Biochemist: The target is nicotinamide-nucleotide amidohydrolase PncC: MELHQEIKTLAAQLGVILTDKRLWITTAESCTGGGVSYALTDTPGSSAYLGRAFVTYSNEAKHELLNVADTTLEQFGAVSEQTVKEMAFGAASAAKADIAIAISGIAGPGGAMPNKPVGFVWFCIQIANEQFTFKQIFKGDRAQVRMQAIEFALKSTIDKIKL

The starting design is an 89-residue minibinder: DEEIRRQREEYRRLFEAAYAFQLKQQKIAAERAAIAKKMSGEDQERFYAEDRASRGDPNSFAGRQAAAERELKARQREGQAFFRKNILN

The predicted pose of the binder on its target:
């Protein structure tokens, strides 16, 4: 099954779970550009579980929309565990959501930093008051890194709901 | 049912309290960092050491904030357990 089809399948599966349990989900996306929220809304009936989502493509947007601290961005950078945790918390509050998916990473081809190569992506999956963070380094070009990040986020969310 | 609805409202209240607390702590940390930025390295180290020590004093503002944080975290753990048992399950 191609990655595109897997994303669609995972998004539909998550949608069934969210509808059944009457849960609201939101996203705080940087490098994925809204791809998670697109995938979630591609499922008919998604307005039952998604009302707001955020694309915070700049540090200013992370701060202004989601209250990510400027000191966090200065000290740890936009692609960091600390940043995605604050993104998720802020998004869950702003969207009044039970679950938040935050993603920040380096899709490439540029943007690599010391110890943060192209393909380096941080995730935070927030479920109610609990946060789960993940770090991945994906292979491939910009589009492939972004699609892998979207798939990983959806799969991880399903896994953590079931935990 | 009515009990589950009441508990969903309570977990939301705890979530918002935790978020407000985090934002307040970020603001306090930023204000103290701005004060410390005007100091020499040695004075700066003493300033942060004294700040950490006051967090252990229950009669200080910092100590009361630390105690409030511990209580909020304990309630959040209870709320999270309820959420998993009764909403996710």
């Amino acid at each position: 099954m191609e990655l595109h089809q897997e994303i669609k399948t995972l998004a539909a599966q998550l949608g069934v779970i969210l509808t059944d349990k009457r849960l609201w989900i939101t996203t705080a996306e940087s490098c994925t550009g809204g791809g998670v929220s697109y995938a979630l809304t591609d499922t008919p009936g998604s307005s039952a579980y998604l009302g707001r989502a955020f694309v915070t493509y700049s540090n200013e947007a992370k701060h202004e929309l989601l209250n990510v601290a400027d000191t966090t961005l200065e000290q740890f950078g936009a692609v960091s565990e600390q940043t995605v945790k604050e993104m998720a918390f802020g998004a869950a509050s702003a969207a009044k959501a039970d679950i938040a998916i935050a993603i920040s990473g380096i899709a490439g081809p540029g943007g690599a930093m010391p110890n943060k190569p192209v393909g380096f992506v941080w995730f935070c999956i927030q479920i109610a008051n609990e946060q789960f963070t993940f770090k991945q380094i994906f292979k491939g070009d910009r589009a492939q890194v972004r699609m892998q990040a979207i798939e990983f986020a959806l799969k991880s969310t399903i896994d953590k709901i079931k935990l | 049912d009515e009990e589950i609805r009441r508990q969903r409202e309570e977990y939301r209240r705890l979530f918002e309290a935790a978020y407000a607390f985090q934002l307040k702590q970020q603001k306090i940390a930023a204000e103290r960092a701005a004060i410390a930025k005007k100091m020499s390295g040695e004075d700066q180290e003493r300033f942060y050491a004294e700040d950490r020590a006051s967090r252990g004093d229950p009669n200080s503002f910092a100590g009361r904030q630390a105690a409030a944080e511990r209580e909020l975290k304990a309630r959040q753990r209870e709320g999270q357990a309820f959420f998993r048992k009764n909403i996710l399950n």

Where does it sit?

Structural biologist: Its first and third helices cover the target's helical Phe89, Ala92 and Ser93, and loops bearing Asn67, Asp98 and Asn129. Every structure and outcome here is computed, not measured.

Biochemist: Binder Leu23 packs against target Asn67. Does changing leucine 23 to tyrosine reduce affinity?

Structural biologist: Yes, predicted affinity falls sharply. Tyrosine still touches Asn67, but binder Glu16 loses its hydrogen bond to target Ser93. The larger ring may shift the helix.

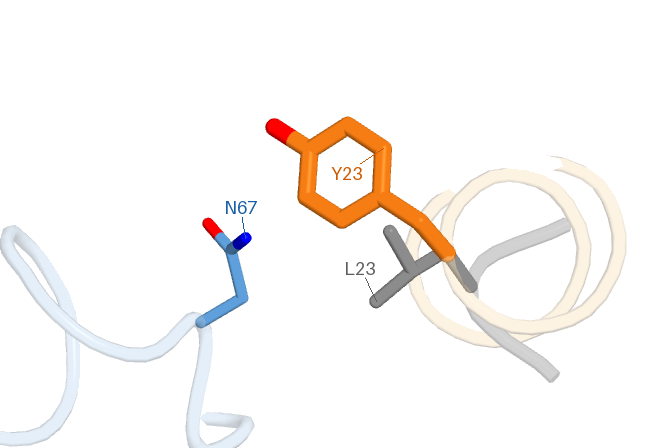
Leucine 23 to tyrosine beside Asn67, with the old side chain gray, the new orange and target residues blue. In every panel, a dashed line is a polar contact in that particular model; the description keeps to bonds found in a majority of the models.

Biochemist: Binder Phe15 nestles among target Phe89, Ala92, Ser93 and Asn129. Does phenylalanine 15 to methionine improve or worsen binding?

Structural biologist: It greatly worsens predicted binding, leaving no reliable placement. A flexible chain probably cannot fill that space like a flat ring.

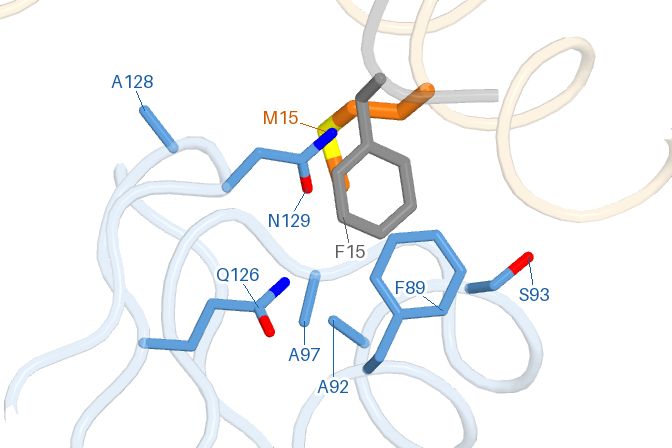
Phenylalanine 15 to methionine near target Phe89, Ala92 and Ser93.

Biochemist: Take arginine 12 to tryptophan, glutamine 22 to methionine and phenylalanine 83 to tryptophan. On the target, Arg12 touches Lys96, hydrogen-bonds to Ala97's backbone and salt-bridges Asp98; Gln22 meets Phe89; Phe83 contacts Leu23, Ile127 and Ala128. Say whether these raise binding.

Structural biologist: They do in the prediction, and this becomes the working design. Trp12 rests on Lys96 and Ala97, and Met22 on Phe89. Trp83 keeps the old packing and hydrogen-bonds to Asp98, which binder Tyr11 releases. More buried nonpolar surface may outweigh the lost polar bonds, though no single edit can be credited.

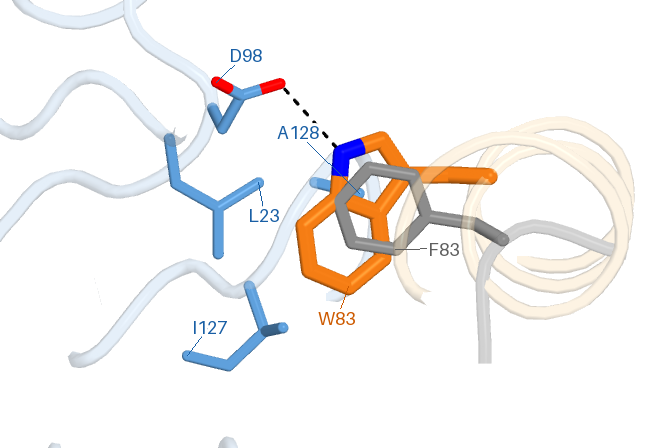
Phenylalanine 83 to tryptophan among target Leu23, Asp98, Ile127 and Ala128.

Biochemist: Binder Gln76 packs on target Asn129, Gly79 grazes it, and Arg77 has no lasting contact. Are glutamine 76 to glutamate, arginine 77 to glutamate and glycine 79 to asparagine likely to make it stickier?

Structural biologist: Yes, it is predicted to be stickier, so all three join the working design. Glu77 makes no steady contact, but Glu76, Asn79 and Phe15 pack on Asn129, and Tyr11 hydrogen-bonds to it. Enclosing that loop residue may be what helps.

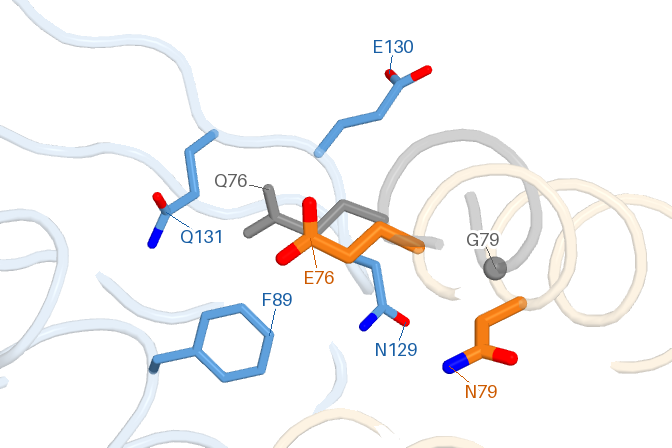
Glutamine 76 to glutamate and glycine 79 to asparagine near target Asn129.

Biochemist: With binder Tyr11 bonded to Asn129, Glu77 free and Trp83 reaching Asp98, do tyrosine 11 to asparagine, glutamate 77 to glutamine and tryptophan 83 to phenylalanine weaken or strengthen the grip?

Structural biologist: They weaken the modelled grip considerably. Asn11 and Gln77 hold nothing steadily, Phe83 keeps only Ile127 and Ala128, and binder Leu88 leaves target Lys21 and Leu23. The shorter side chains at 11 and 83 probably lack reach.

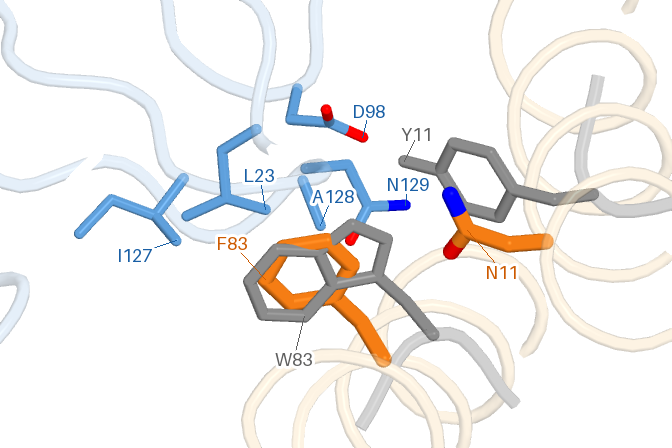
Tryptophan 83 to phenylalanine and tyrosine 11 to asparagine near target Asp98 and Asn129.

Biochemist: Binder Phe15 still sits against target Phe89 and Ala92. Does phenylalanine 15 to threonine reduce affinity?

Structural biologist: Yes, steeply by prediction, and no credible pose emerges. Small, polar threonine presumably leaves the ring's space empty.

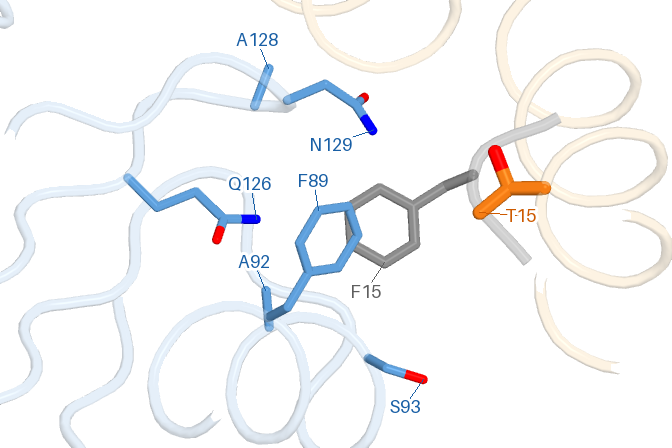
Phenylalanine 15 to threonine near target Phe89 and Ala92, overlaid on the working design's pose.

Biochemist: Does tyrosine 11 to glutamine alone, at that hydrogen bond to target Asn129, improve or worsen binding?

Structural biologist: Computed binding is much worse, with the binder's position uncertain. Glutamine can hydrogen-bond too, so tyrosine's length and rigid ring probably matter.

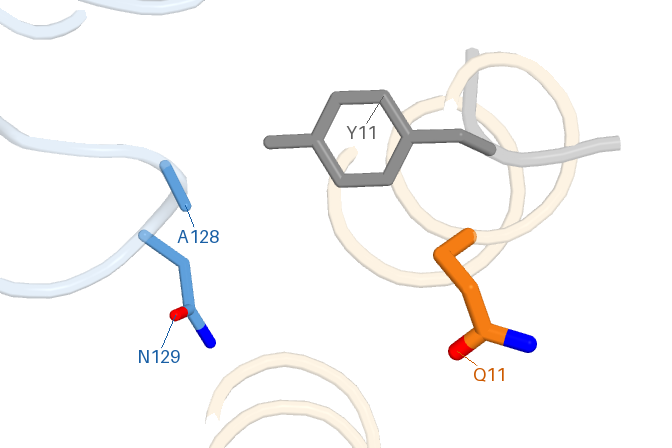
Tyrosine 11 to glutamine beside target Ala128 and Asn129.

Biochemist: On the target, Trp12 covers Lys96 and Ala97, Met22 touches Phe89, and Asn89 meets Lys21 and hydrogen-bonds to Asp20's backbone. Say whether tryptophan 12 to phenylalanine, methionine 22 to phenylalanine and asparagine 89 to aspartate raise binding.

Structural biologist: They don't; expected binding drops a long way. Phe12 keeps both partners, but Phe22 and Asp89 disengage, and binder Tyr19 and Gln80 each lose a bond to target backbone. A ring may fit poorly at 22, or Asp20 may repel the new aspartate.

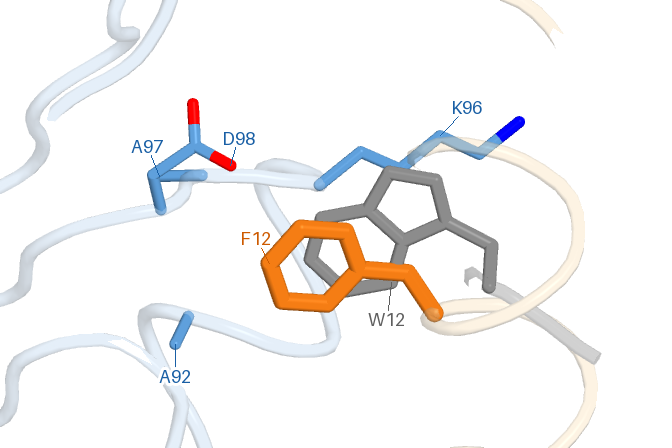
Tryptophan 12 to phenylalanine beside target Lys96 and Ala97.

Biochemist: Binder Phe15, Leu23 and Trp83 contact target Phe89, Asn67 and Asp98, respectively. Are phenylalanine 15 to leucine, leucine 23 to alanine and tryptophan 83 to histidine likely to make it stickier?

Structural biologist: No, it is modelled as far less sticky, without a dependable pose. All three shrink, probably stripping away packing.

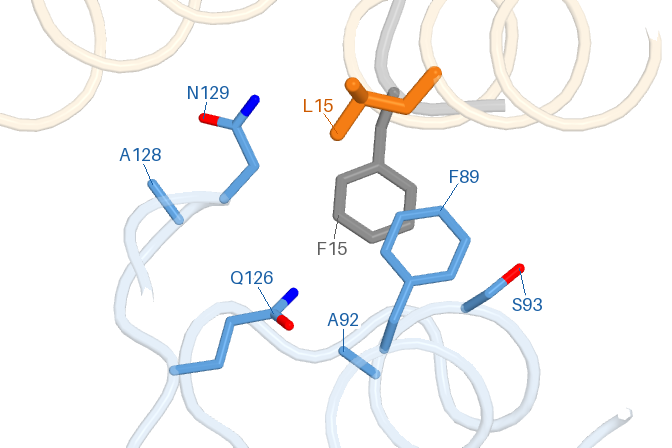
Phenylalanine 15 to leucine near target Phe89, Ala92 and Ser93.

Biochemist: On the target, Arg8 pairs with Asp98 and Arg22's backbone, Gln80 hydrogen-bonds to the backbone of Ile127, Asn129 and Glu130, and Asn89 touches Asp20 and Lys21. Do arginine 8 to asparagine, glutamine 80 to tryptophan and asparagine 89 to tryptophan weaken or strengthen the grip?

Structural biologist: The predicted grip weakens severely, and docking is unresolved. Asparagine cannot form a salt bridge, and tryptophan is unlikely to reproduce glutamine's backbone bonds, but the effects are inseparable here.

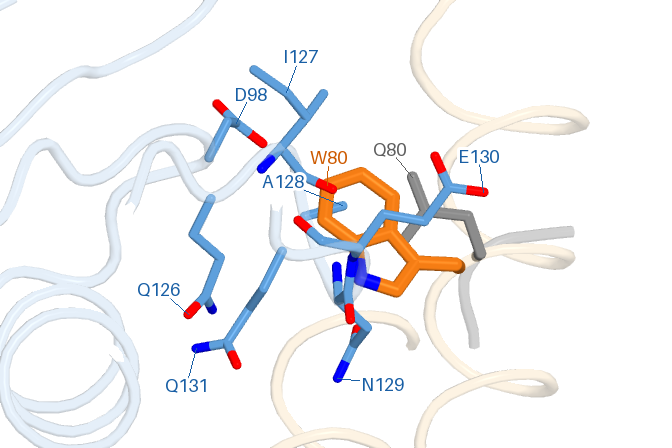
Glutamine 80 to tryptophan near target Ile127, Asn129 and Glu130, overlaid on the working design's pose.

Biochemist: Binder Tyr11 and Asn79 hold target Asn129, while Glu16 brushes Lys96. Do tyrosine 11 to arginine, glutamate 16 to valine and asparagine 79 to histidine reduce affinity?

Structural biologist: Yes, predicted affinity plunges, with no convincing pose. Losing tyrosine might suffice, though valine also suits helices poorly.

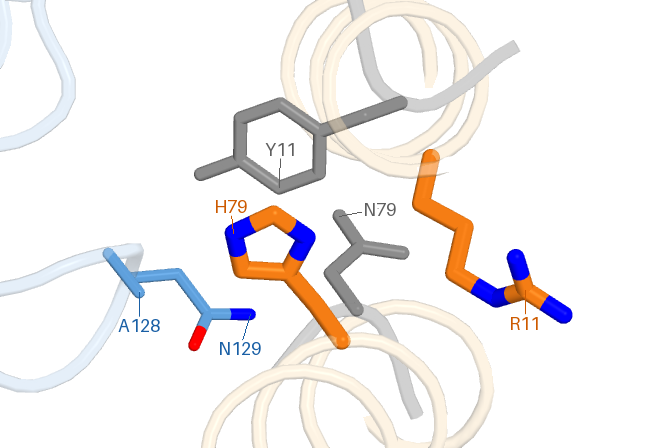
Asparagine 79 to histidine and tyrosine 11 to arginine beside target Ala128 and Asn129.

Biochemist: Binder Ile4 skims target Arg22. Does isoleucine 4 to threonine improve or worsen binding?

Structural biologist: Neither; it looks neutral in the prediction and isn't kept. Threonine makes no stable contact, suggesting that touch contributes little.

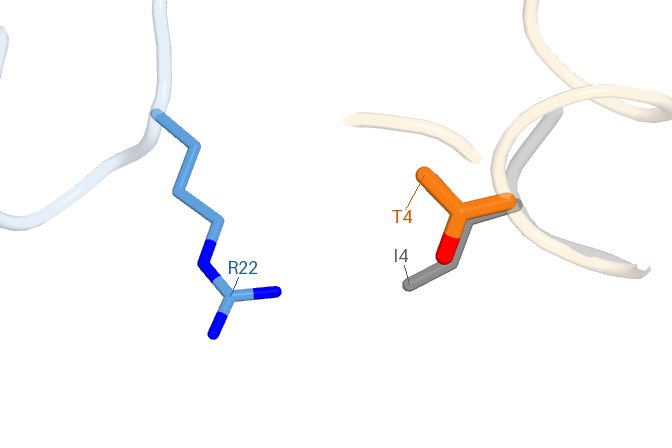
Isoleucine 4 to threonine beside target Arg22.

Biochemist: Binder Trp12, Phe15 and Asn79 lie against target Lys96, Phe89 and Asn129, respectively. Say whether tryptophan 12 to tyrosine, phenylalanine 15 to histidine and asparagine 79 to phenylalanine raise binding.

Structural biologist: They don't; modelled binding is far lower and the placement unreliable. Histidine may be too small and polar at 15, though the other edits could share responsibility.

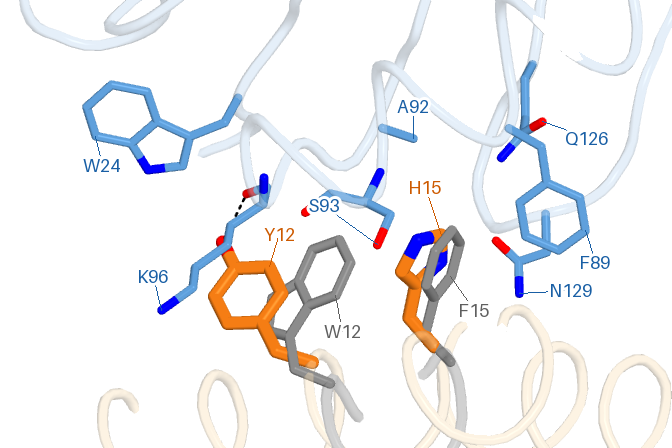
Phenylalanine 15 to histidine and tryptophan 12 to tyrosine near target Phe89 and Lys96.

Biochemist: Binder Glu76 packs on target Asn129. Is glutamate 76 to glutamine likely to make it stickier?

Structural biologist: Yes, by prediction, and the working design takes it. The restored glutamine hydrogen-bonds to Asn129's backbone, plausibly because its amide can donate where glutamate cannot. Binder Met22 and Gln26 also gain contacts, although Tyr19 loses its bond to target Leu66. The earlier three-edit gain therefore probably comes from position 77 or 79.

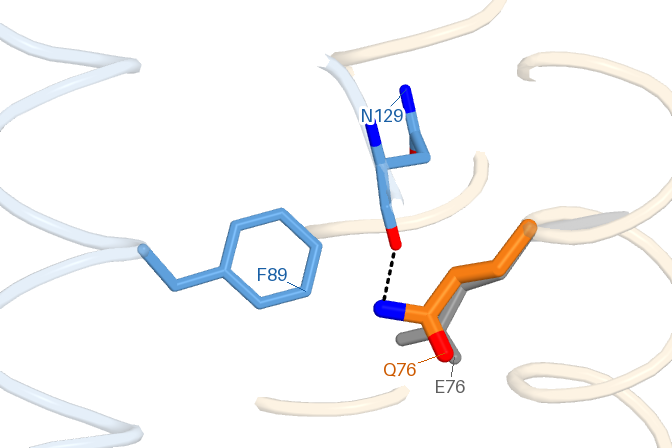
Glutamate 76 to glutamine near target Phe89 and Asn129.

Biochemist: On the target, Tyr11 bonds to Asn129, Ala33 grazes Thr71, and Leu72 packs on Phe89. Do tyrosine 11 to glutamate, alanine 33 to isoleucine and leucine 72 to methionine weaken or strengthen the grip?

Structural biologist: They greatly weaken the computed grip, leaving no trustworthy pose. That fits a need for tyrosine at 11, without isolating it.

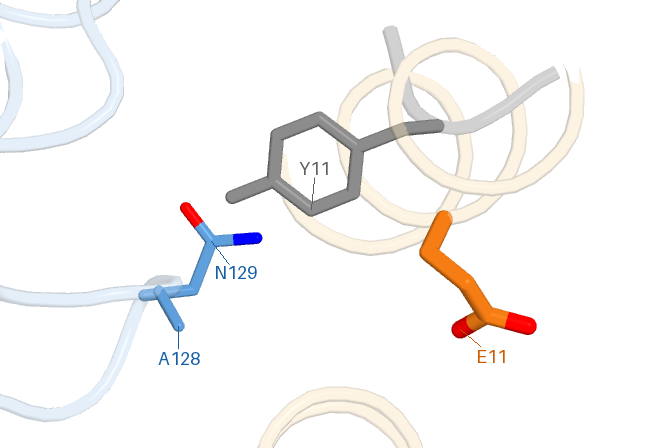
Tyrosine 11 to glutamate beside target Ala128 and Asn129.

Biochemist: Binder Tyr19 hydrogen-bonds to target Asn67 and covers Phe89, Gly90 and Ser93; Gln76 holds Asn129, and Trp83 holds Asp98. Do tyrosine 19 to valine, glutamine 76 to threonine and tryptophan 83 to lysine reduce affinity?

Structural biologist: Yes, expected affinity falls heavily, and no firm pose remains. Removing two rings and shortening Gln76 probably sacrifices both packing and hydrogen bonds.

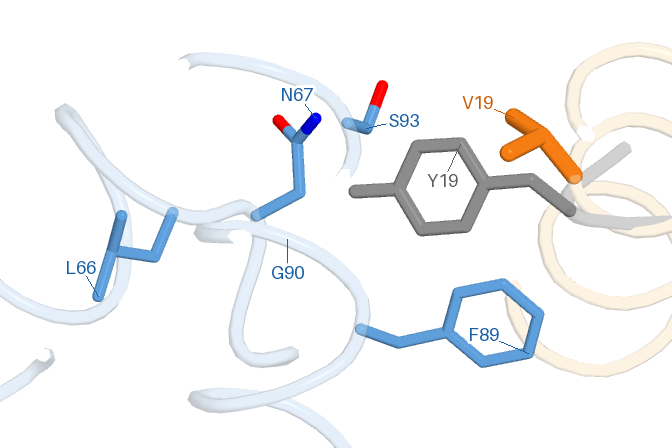
Tyrosine 19 to valine near target Asn67, Phe89 and Ser93, overlaid on the working design's pose.

Biochemist: Which design is best overall?

Structural biologist: The working design with glutamine 76 restored: DEEIRRQREEYWRLFEAAYAFMLKQQKIAAERAAIAKKMSGEDQERFYAEDRASRGDPNSFAGRQAAAERELKARQEENQAFWRKNILN

It carries the new Trp12, Met22, Glu77, Asn79 and Trp83, and is predicted to bind far better than the start, with a confidently modelled interface.

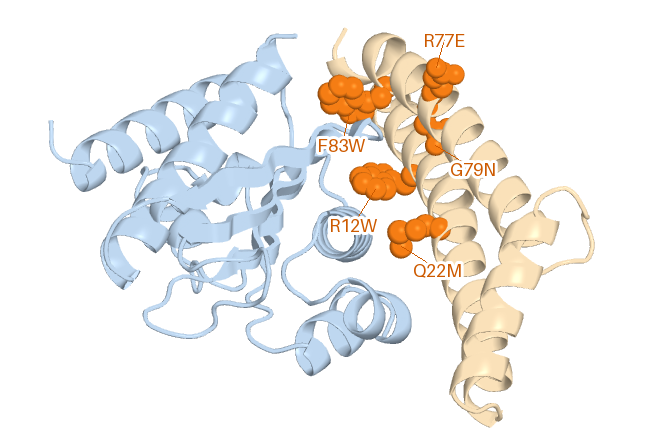
The final complex, target pale blue and binder pale orange, with side chains that differ from the start as orange spheres.

Biochemist: What does this target want from a binder?

Structural biologist: The predictions favor nonpolar packing around target Phe89, from binder Phe15, Tyr19 and Met22, and hydrogen bonds to the Asn129 loop from Tyr11, Gln76 and Gln80, with Asn79 alongside. Binder Trp83 and Arg8 engage target Asp98, while Trp12 covers Lys96. Single edits give the firmest warnings: avoid methionine or threonine at 15, glutamine at 11, tyrosine at 23 and glutamate at 76. Support for the other positions rests on contacts and combined edits.